# An antibody against a RelE family toxin

The target is a RelE family toxin from a type II toxin-antitoxin system of Promicromonospora, possibly a single domain of the protein. The site centers on a long loop and the strands beside it.

Target sequence: MSKRYSIAYRSSALRDLDKLRKSDQRAADKVKAAIDKLADEPRPWGSTKLSGHSEYRIAVNDHRVIYEISDAEVTVTVVKIGNRRDVYRGW

Starting antibody Fv: VH: QVQLVESGAEVKKPGSSVKVSCKASGGIFNNYHFSWVRQAPGRGLEWMGRFNPAYDTTNYAQNFPGRVTITADKSTSTVYMELRSLTSDDTAVYYCARGGGGTHVDVWGQGTMVTVSS VL: AIRMTQSPSTLSASVGDRVTITCRASQTITNGVAWYQQKPGKAPKLLIYDDSLLESGVPSRFSGSGSGTEFTLTISSLQPDDFATYYCQQFSSGGSFTFGQGTRLEIK

Predicted starting complex, target first:
């Protein structure tokens, strides 16, 4: 059967999620739920591979979750969470 | 290094079937999503369906009900598309394509011309 | 299934022009829109994905924007190599791709 991946967060991504929770708790709950599903399916149909980068992203309404997959460590690491209009700044 | 190489052109009669192959090289096969897209002469792009080898799942376009089957052979990194009950309206170039995620494609095969005529 | 409608169907323009192509969706798009360029006899080539992200190696004169149901591809200063047909494409969370019908960009 397929492996269940561990979910890890970079410190900055935890702060992103906390910031979203303070401004829009419903959106934060949906984002958290989508992240948790990556444990069972890290490469879902809705994933986007970022060109020129090793990361993937999923979309939750207008929000984006950028994450990495390590198949060797069986771990998904959440890198950044933000709104579609500004999450890619600095990329 | 990344290539999708499709099988050669085919001429078919109405009512028959065609199976086009797409051999992928470069990268780990299971890390990509594969799609089939066709284009009739002088016409636009028409998505037919796709395959995710990580979970052995497929999605098919609604406008080919029951006529399209997408399969794969992971040992040879090859994806197949079979289109049944051909009519002259199925004359088109058939492309395979892949993406690192499922939301778009970034590498395309060279296209396979399928001509359906009596 | 979500329909994608491009406008215009054909566009005549001169080298140096700023060109805008529009794609309208029958429903809100949340998983991003991609744009492809296709020259006669060739496979399509990805230009833009996730509405506004530029594919590696694509010239910066190409840009994408939009949200909701309306998306645009802009070429800021048209070059001879840009005369081609352009397609938008959406992905729904149900796994379906839909292409727009295409916009043929011709020399004026």
């Amino acid at each position: 059967m397929s492996k269940r991946y561990s979910i890890a967060y970079r410190s900055s991504a935890l702060r992103d999620l906390d910031k979203l929770r303070k401004s829009d708790q419903r959106a934060a709950d949906k984002v958290k739920a989508a992240i948790d599903k990556l444990a069972d399916e890290p490469r879902p149909w809705g994933s986007t591979k970022l060109s020129g980068h090793s990361e993937y992203r999923i979309a939750v309404n207008d929000h984006r979750v950028i994450y990495e997959i390590s198949d060797a460590e069986v771990t998904v690491t959440v890198v950044k969470i933000g709104n579609r209009r500004d999450v890619y700044r600095g990329w | 290094q990344v290539q999708l190489v499709e099988s050669g052109a085919e001429v078919k009669k109405p009512g028959s079937s065609v199976k086009v192959s797409c051999k992928a090289s470069g990268g780990i096969f299971n890390n990509y999503h594969f799609s089939w897209v066709r284009q009739a002469p002088g016409r636009g792009l028409e998505w037919m369906g796709r395959f995710n080898p990580a979970y052995d799942t497929t999605n098919y376009a609604q406008n080919f009900p029951g006529r399209v089957t997408i399969t794969a052979d992971k040992s040879t990194s090859t994806v197949y598309m079979e289109l049944r009950s051909l009519t002259s309206d199925d004359t088109a170039v058939y492309y395979c394509a892949r993406g690192g995620g499922g939301t778009h494609v970034d590498v395309w095969g060279q296209g396979t011309m399928v001509t359906v005529s009596s | 299934a979500i329909r994608m409608t491009q406008s215009p169907s054909t566009l005549s323009a001169s080298v140096g022009d700023r060109v805008t192509i529009t794609c309208r969706a029958s429903q809100t798009i949340t998983n991003g829109v991609a744009w492809y360029q296709q020259k006669p006899g060739k496979a399509p080539k990805l230009l833009i994905y996730d509405d506004s992200l530029l594919e590696s190696g694509v010239p910066s004169r190409f840009s994408g924007s939009g949200s909701g149901t309306e998306f645009t591809l802009t070429i800021s200063s048209l070059q001879p190599d840009d005369f081609a047909t352009y397609y938008c494409q959406q992905f729904s969370s149900g796994g379906s791709f839909t292409f727009g019908q295409g916009t043929r960009l011709e020399i004026k």

H: and L: mark the antibody's heavy and light chains, each numbered sequentially, and unprefixed residues are the target's. Every structure and effect here comes from computational prediction of the interface, not from measurement. Each mutant is compared with the parent sequence, the best design up to that point.

## CDR-H3 beside K49

H:G100 only grazes K49 and Y56. What happens when H:G100Q gives it a side chain?

Predicted affinity holds about level, and the edit is dropped. The glutamine rests against K49, so there seems to be room here but little reward for filling it.

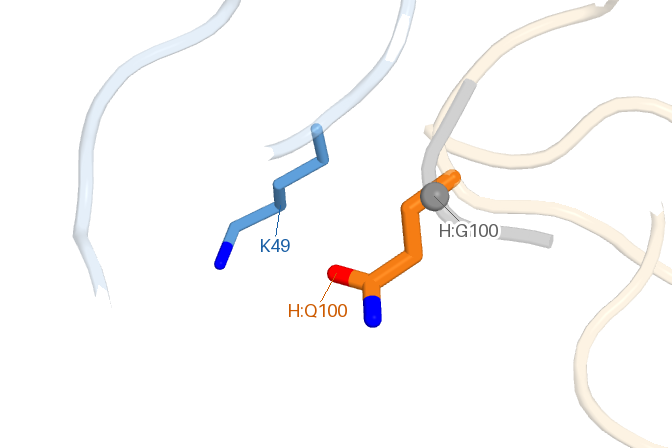
H:G100Q beside K49, with the old side chain in gray, the new one in orange and target residues in blue. In every panel, a dashed line is a polar contact in that particular model; the text counts only contacts that most of the models share.

## The light chain around S51

The framework residue L:Y49 lies against T48, L50 and S51 and hydrogen-bonds to the S51 backbone. How does the larger ring of L:Y49W fare?

Predicted affinity falls sharply, and the model cannot place the antibody with confidence. Tryptophan is bulkier and lacks the hydroxyl, and either difference could matter.

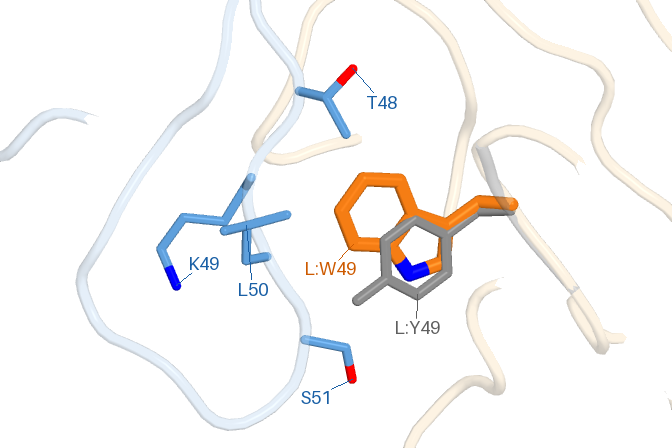
L:Y49W laid onto the parent's pose, with T48, K49, L50 and S51.

What about L:G32Q+L:Y49N, which shrinks that tyrosine and enlarges a glycine that brushes R57 and R64?

The pair is expected to hurt badly, again leaving no reliable pose. Asparagine may be too short to cover the loop, or glutamine may crowd the arginines; this mutant cannot separate the two.

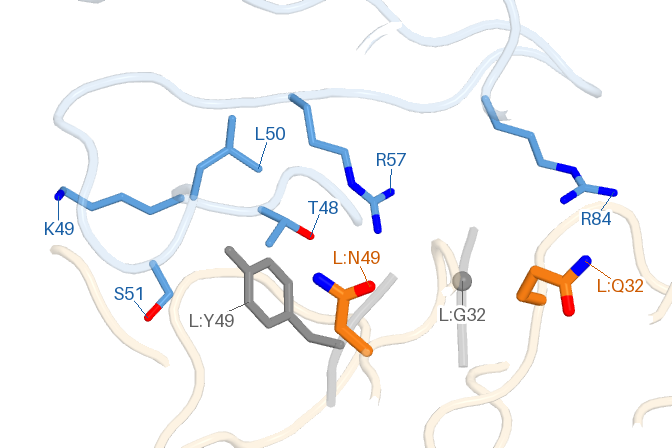
L:G32Q+L:Y49N with T48 through S51, R57 and R84.

L:E55, in CDR-L2, also hydrogen-bonds to S51. What does L:E55Q do, keeping the shape but removing the charge?

It is predicted to diminish binding greatly, and the pose becomes uncertain. A carboxylate accepts hydrogen bonds more strongly than an amide, which may be part of the reason.

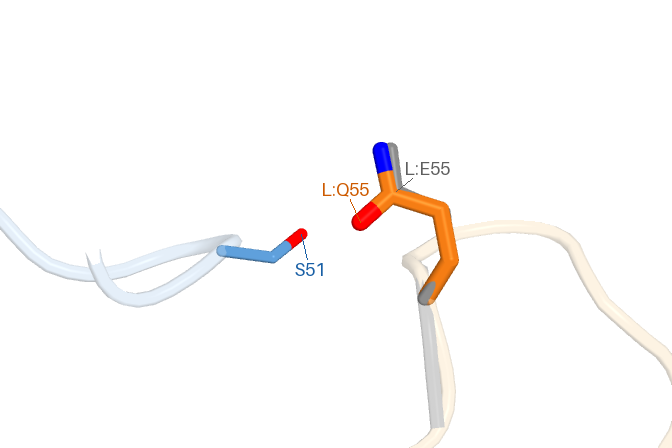
L:E55Q laid onto the parent's pose, with S51.

Next door, L:S56 hydrogen-bonds to S51 through both backbone and side chain. What follows from removing its hydroxyl with L:S56V?

Predicted affinity rises, and this mutant becomes the parent sequence. Valine keeps the backbone bond and packs against S51. That packing probably outweighs a side-chain bond for which water can compete.

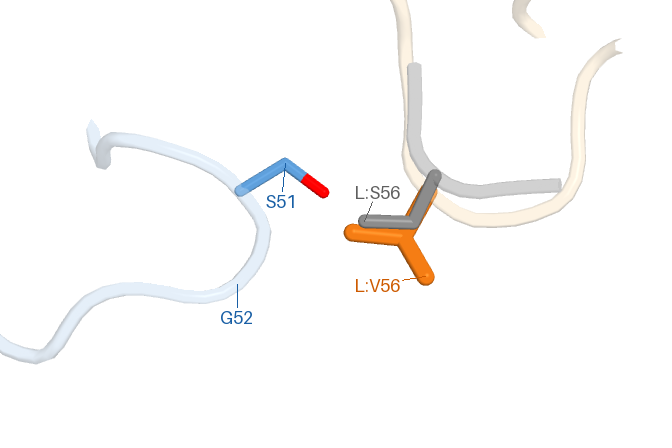
L:S56V beside S51 and G52.

## CDR-L1 and CDR-L3

L:N31 makes a backbone hydrogen bond to R57, while L:G94 has no stable contact with the target. How does L:N31D+L:G94S compare?

It is predicted to boost binding, and both edits are carried forward. The backbone bond persists, and the serine stays clear of the target. Added negative charge may suit this arginine-rich patch, but no new salt bridge appears, and neither edit can be credited alone.

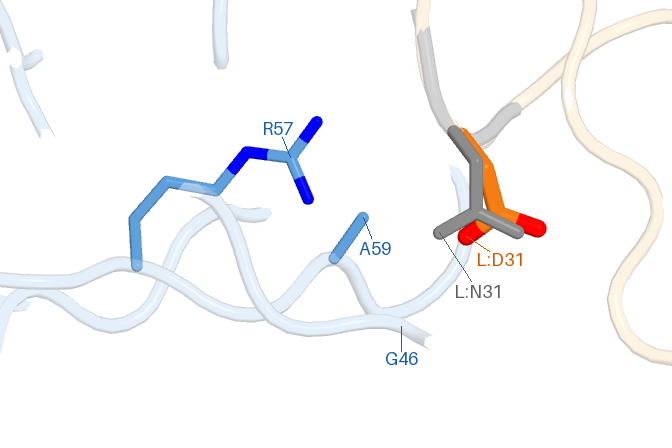
L:N31D with G46, R57 and A59.

## Along the R43–S51 loop

H:F51 has only a glancing contact with W45, and L:Y49 still covers T48, L50 and S51. What comes of H:F51I+L:Y49W on the current parent sequence?

Predicted affinity falls, so both are set aside. This time there is a pose to inspect: tryptophan covers the same three residues but loses the bond to the S51 backbone, while isoleucine remains marginal. New hydrogen bonds from H:N52 to E41 and H:G100 to K49 apparently do not compensate.

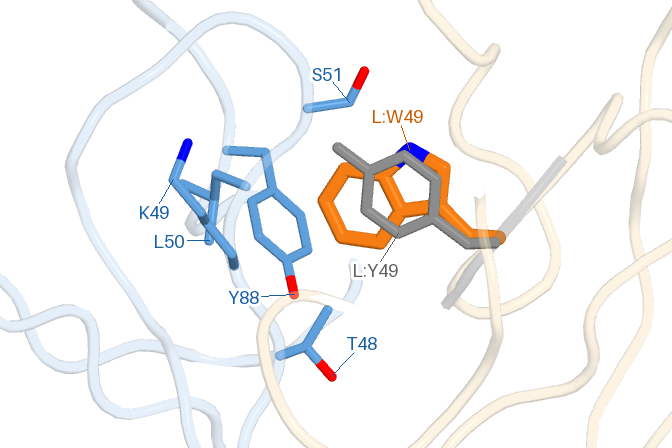
L:Y49W with T48 through S51 and Y88.

H:N31 hydrogen-bonds to R43, and H:N52 bonds to the R43 backbone while leaning on W45. What is the effect of H:N31D+H:N52M?

Predicted affinity drops steeply. Aspartate forms a salt bridge with R43 but also sits near the like charge of D71. Methionine keeps the W45 contact without the hydrogen bond, and H:H33 loses its own bond to the R43 backbone. Repulsion and lost bonds could both contribute.

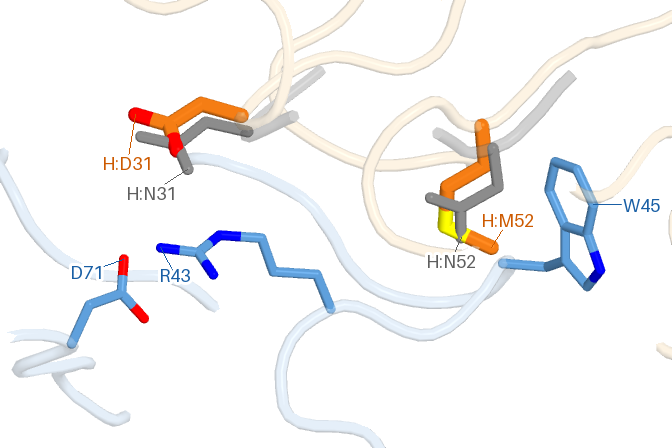
H:N31D+H:N52M with R43, W45 and D71.

H:I28 makes no lasting contact with the target, and H:H104 just skims T48 and K49. Where does H:I28T+H:H104N lead?

The pair is expected to help and joins the parent sequence. The contacts do not explain why: threonine stays out of the interface, and asparagine only skims T48. H:N52 even loses its bond to the R43 backbone, suggesting that this bond is dispensable.

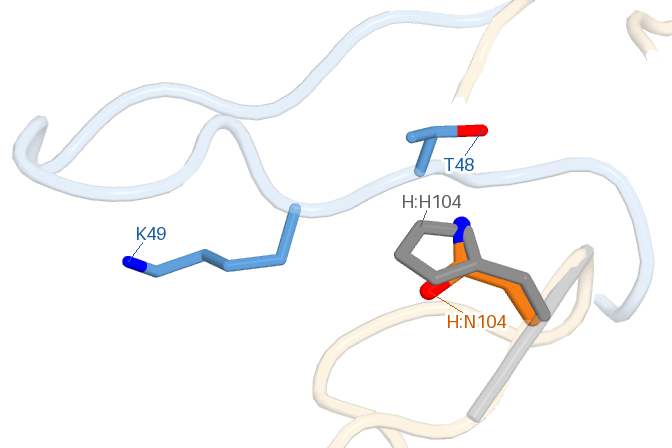
H:H104N beside T48 and K49.

## CDR-L2 and the third loops

L:S52 follows two aspartates that pair with target arginines, but has no steady contact itself. What does a third, from L:S52D, do?

It is expected to hurt. The new aspartate finds no partner, and may simply crowd negative charge onto its own loop.

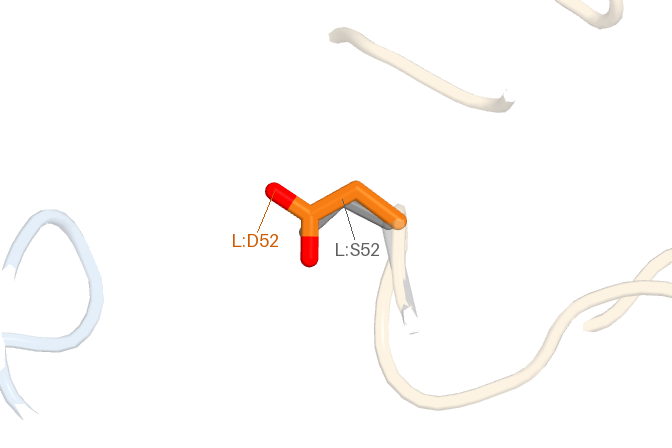
L:S52D, with no target residue close enough to be drawn.

H:T103 pairs its backbone with those of W45 and S47, packs against G46 and hydrogen-bonds to T48. L:S96 has no regular target contact. How does exchanging serine and threonine in H:T103S+L:S96T turn out?

Predicted affinity falls. Serine keeps the S47 and T48 bonds but loses the W45 bond and the G46 packing, even as H:H33, H:N52 and H:Y55 gain bonds to the loop's backbone. The missing methyl is a plausible cause, though L:T96, still away from the target, may contribute.

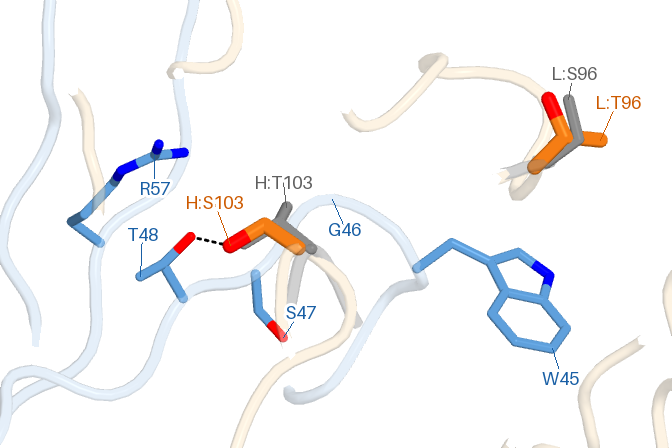
H:T103S+L:S96T with W45 through T48 and R57.

Back at the tyrosine covering T48, L50 and S51, how does the long, flexible side chain of L:Y49K do?

It is predicted to diminish binding severely, with no dependable pose. Lysine offers neither the flat ring nor the hydroxyl, and it brings positive charge toward an already basic surface.

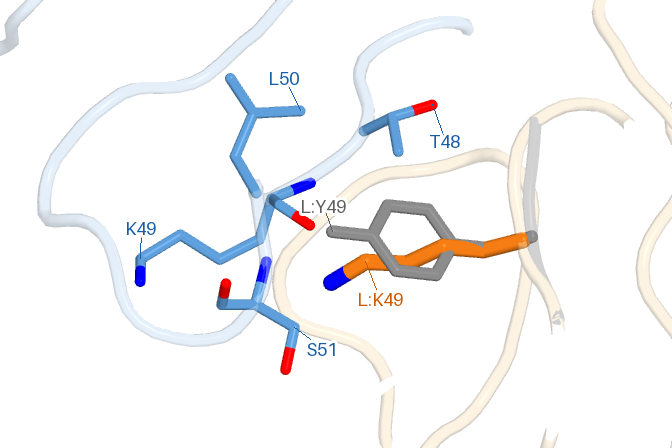
L:Y49K laid onto the parent's pose, with T48 through S51.

H:G100 now grazes R43, K49 and Y56, and L:S52 remains out of contact. What happens when two earlier edits meet in H:G100Q+L:S52D?

Predicted affinity falls a long way, further than with L:S52D alone. Glutamine again meets K49 and aspartate just reaches R84, but H:N31 lets go of R43 and H:G102 loses its backbone bond to W45. The glutamine may disturb the heavy-chain loops in this background.

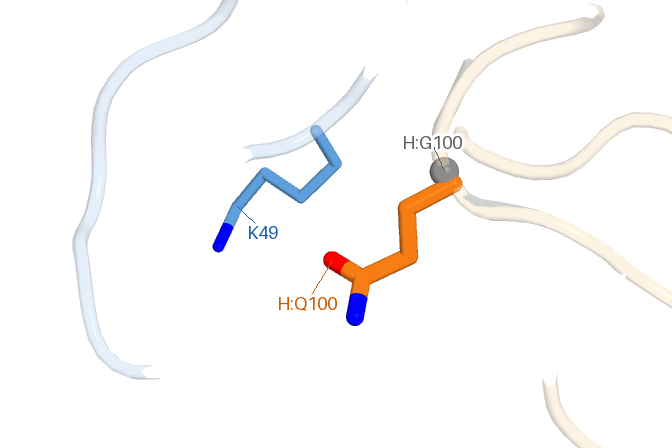
H:G100Q beside K49.

## CDR-H1 beside R43

H:N31 both hydrogen-bonds to R43 and packs against it. What does the shorter H:N31S do?

Predicted affinity is essentially unchanged, and the parent sequence stays. Serine only brushes R43 and D71, so the asparagine's contacts seem to be worth little.

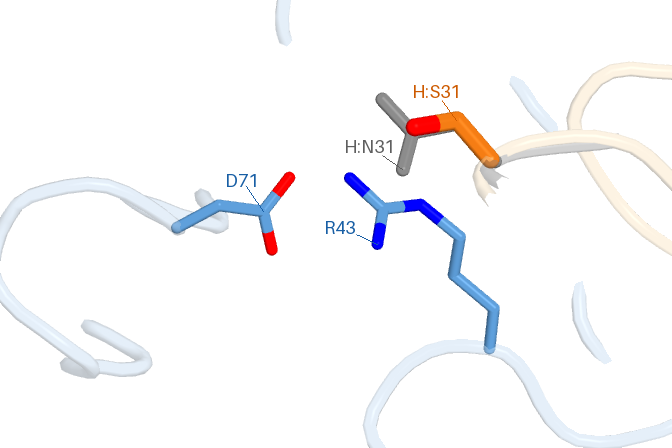
H:N31S with R43 and D71.

And if H:N31G removes that R43-facing side chain altogether?

Again, no real change in binding is predicted, and the edit is not kept. Glycine lightly touches R43 and Y56, while H:H33, H:N52 and H:Y55 gain bonds to the loop's backbone, perhaps offsetting any loss.

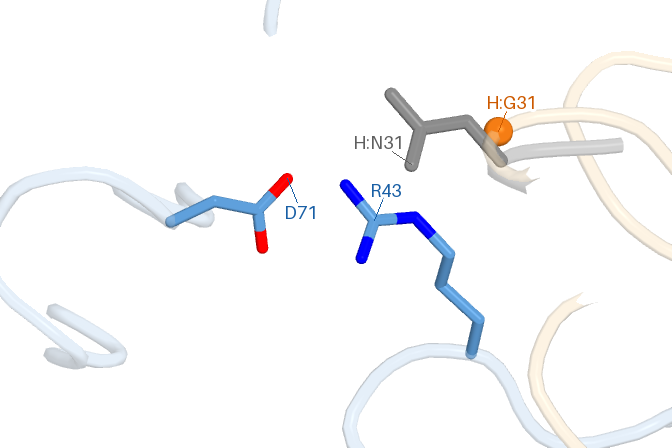
H:N31G with R43 and D71.

## What the target wants

The best design carries H:I28T+H:H104N+L:N31D+L:S56V+L:G94S. Its interface is modelled with confidence, and its predicted affinity is far above that of the start.

Final sequence: VH: QVQLVESGAEVKKPGSSVKVSCKASGGTFNNYHFSWVRQAPGRGLEWMGRFNPAYDTTNYAQNFPGRVTITADKSTSTVYMELRSLTSDDTAVYYCARGGGGTNVDVWGQGTMVTVSS VL: AIRMTQSPSTLSASVGDRVTITCRASQTITDGVAWYQQKPGKAPKLLIYDDSLLEVGVPSRFSGSGSGTEFTLTISSLQPDDFATYYCQQFSSSGSFTFGQGTRLEIK

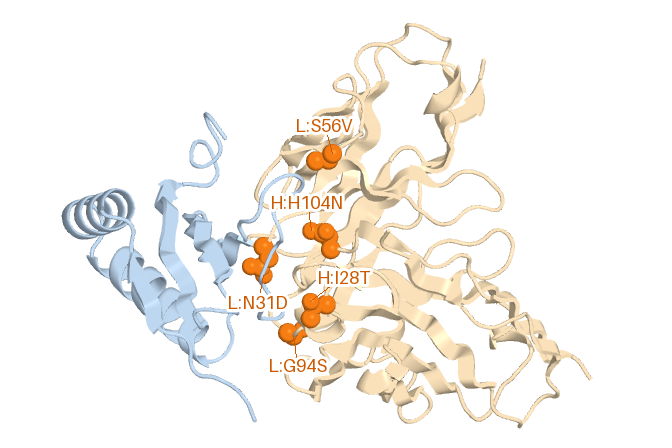
The final complex, with the target in pale blue, the antibody in pale orange and side chains that differ from the start as orange spheres.

The predictions favor a close grip on the loop from W45 to S51. Around S51, that means tyrosine at L:49 for its ring and hydroxyl, a charged glutamate at L:55, and valine over serine at L:56. H:G102 and H:T103 pair with the loop's backbone, with threonine apparently preferred for packing on G46. H:H33, H:R50, H:N52 and L:F91 surround W45.

The basic patch is met by acids: L:D50 pairs with R57 and R64, and L:D51 with R84, although neither acid was varied. L:D31 may complement them, but its gain is shared with L:S94, just as H:T28 and H:N104 share theirs. H:31 tolerates small neutral residues.

The predictions argue against replacing L:Y49, neutralizing L:E55 or adding an unpartnered acid at L:52. They also discourage the pairing of H:N31D, which approaches D71, with H:N52M, and show no benefit from glutamine at H:100.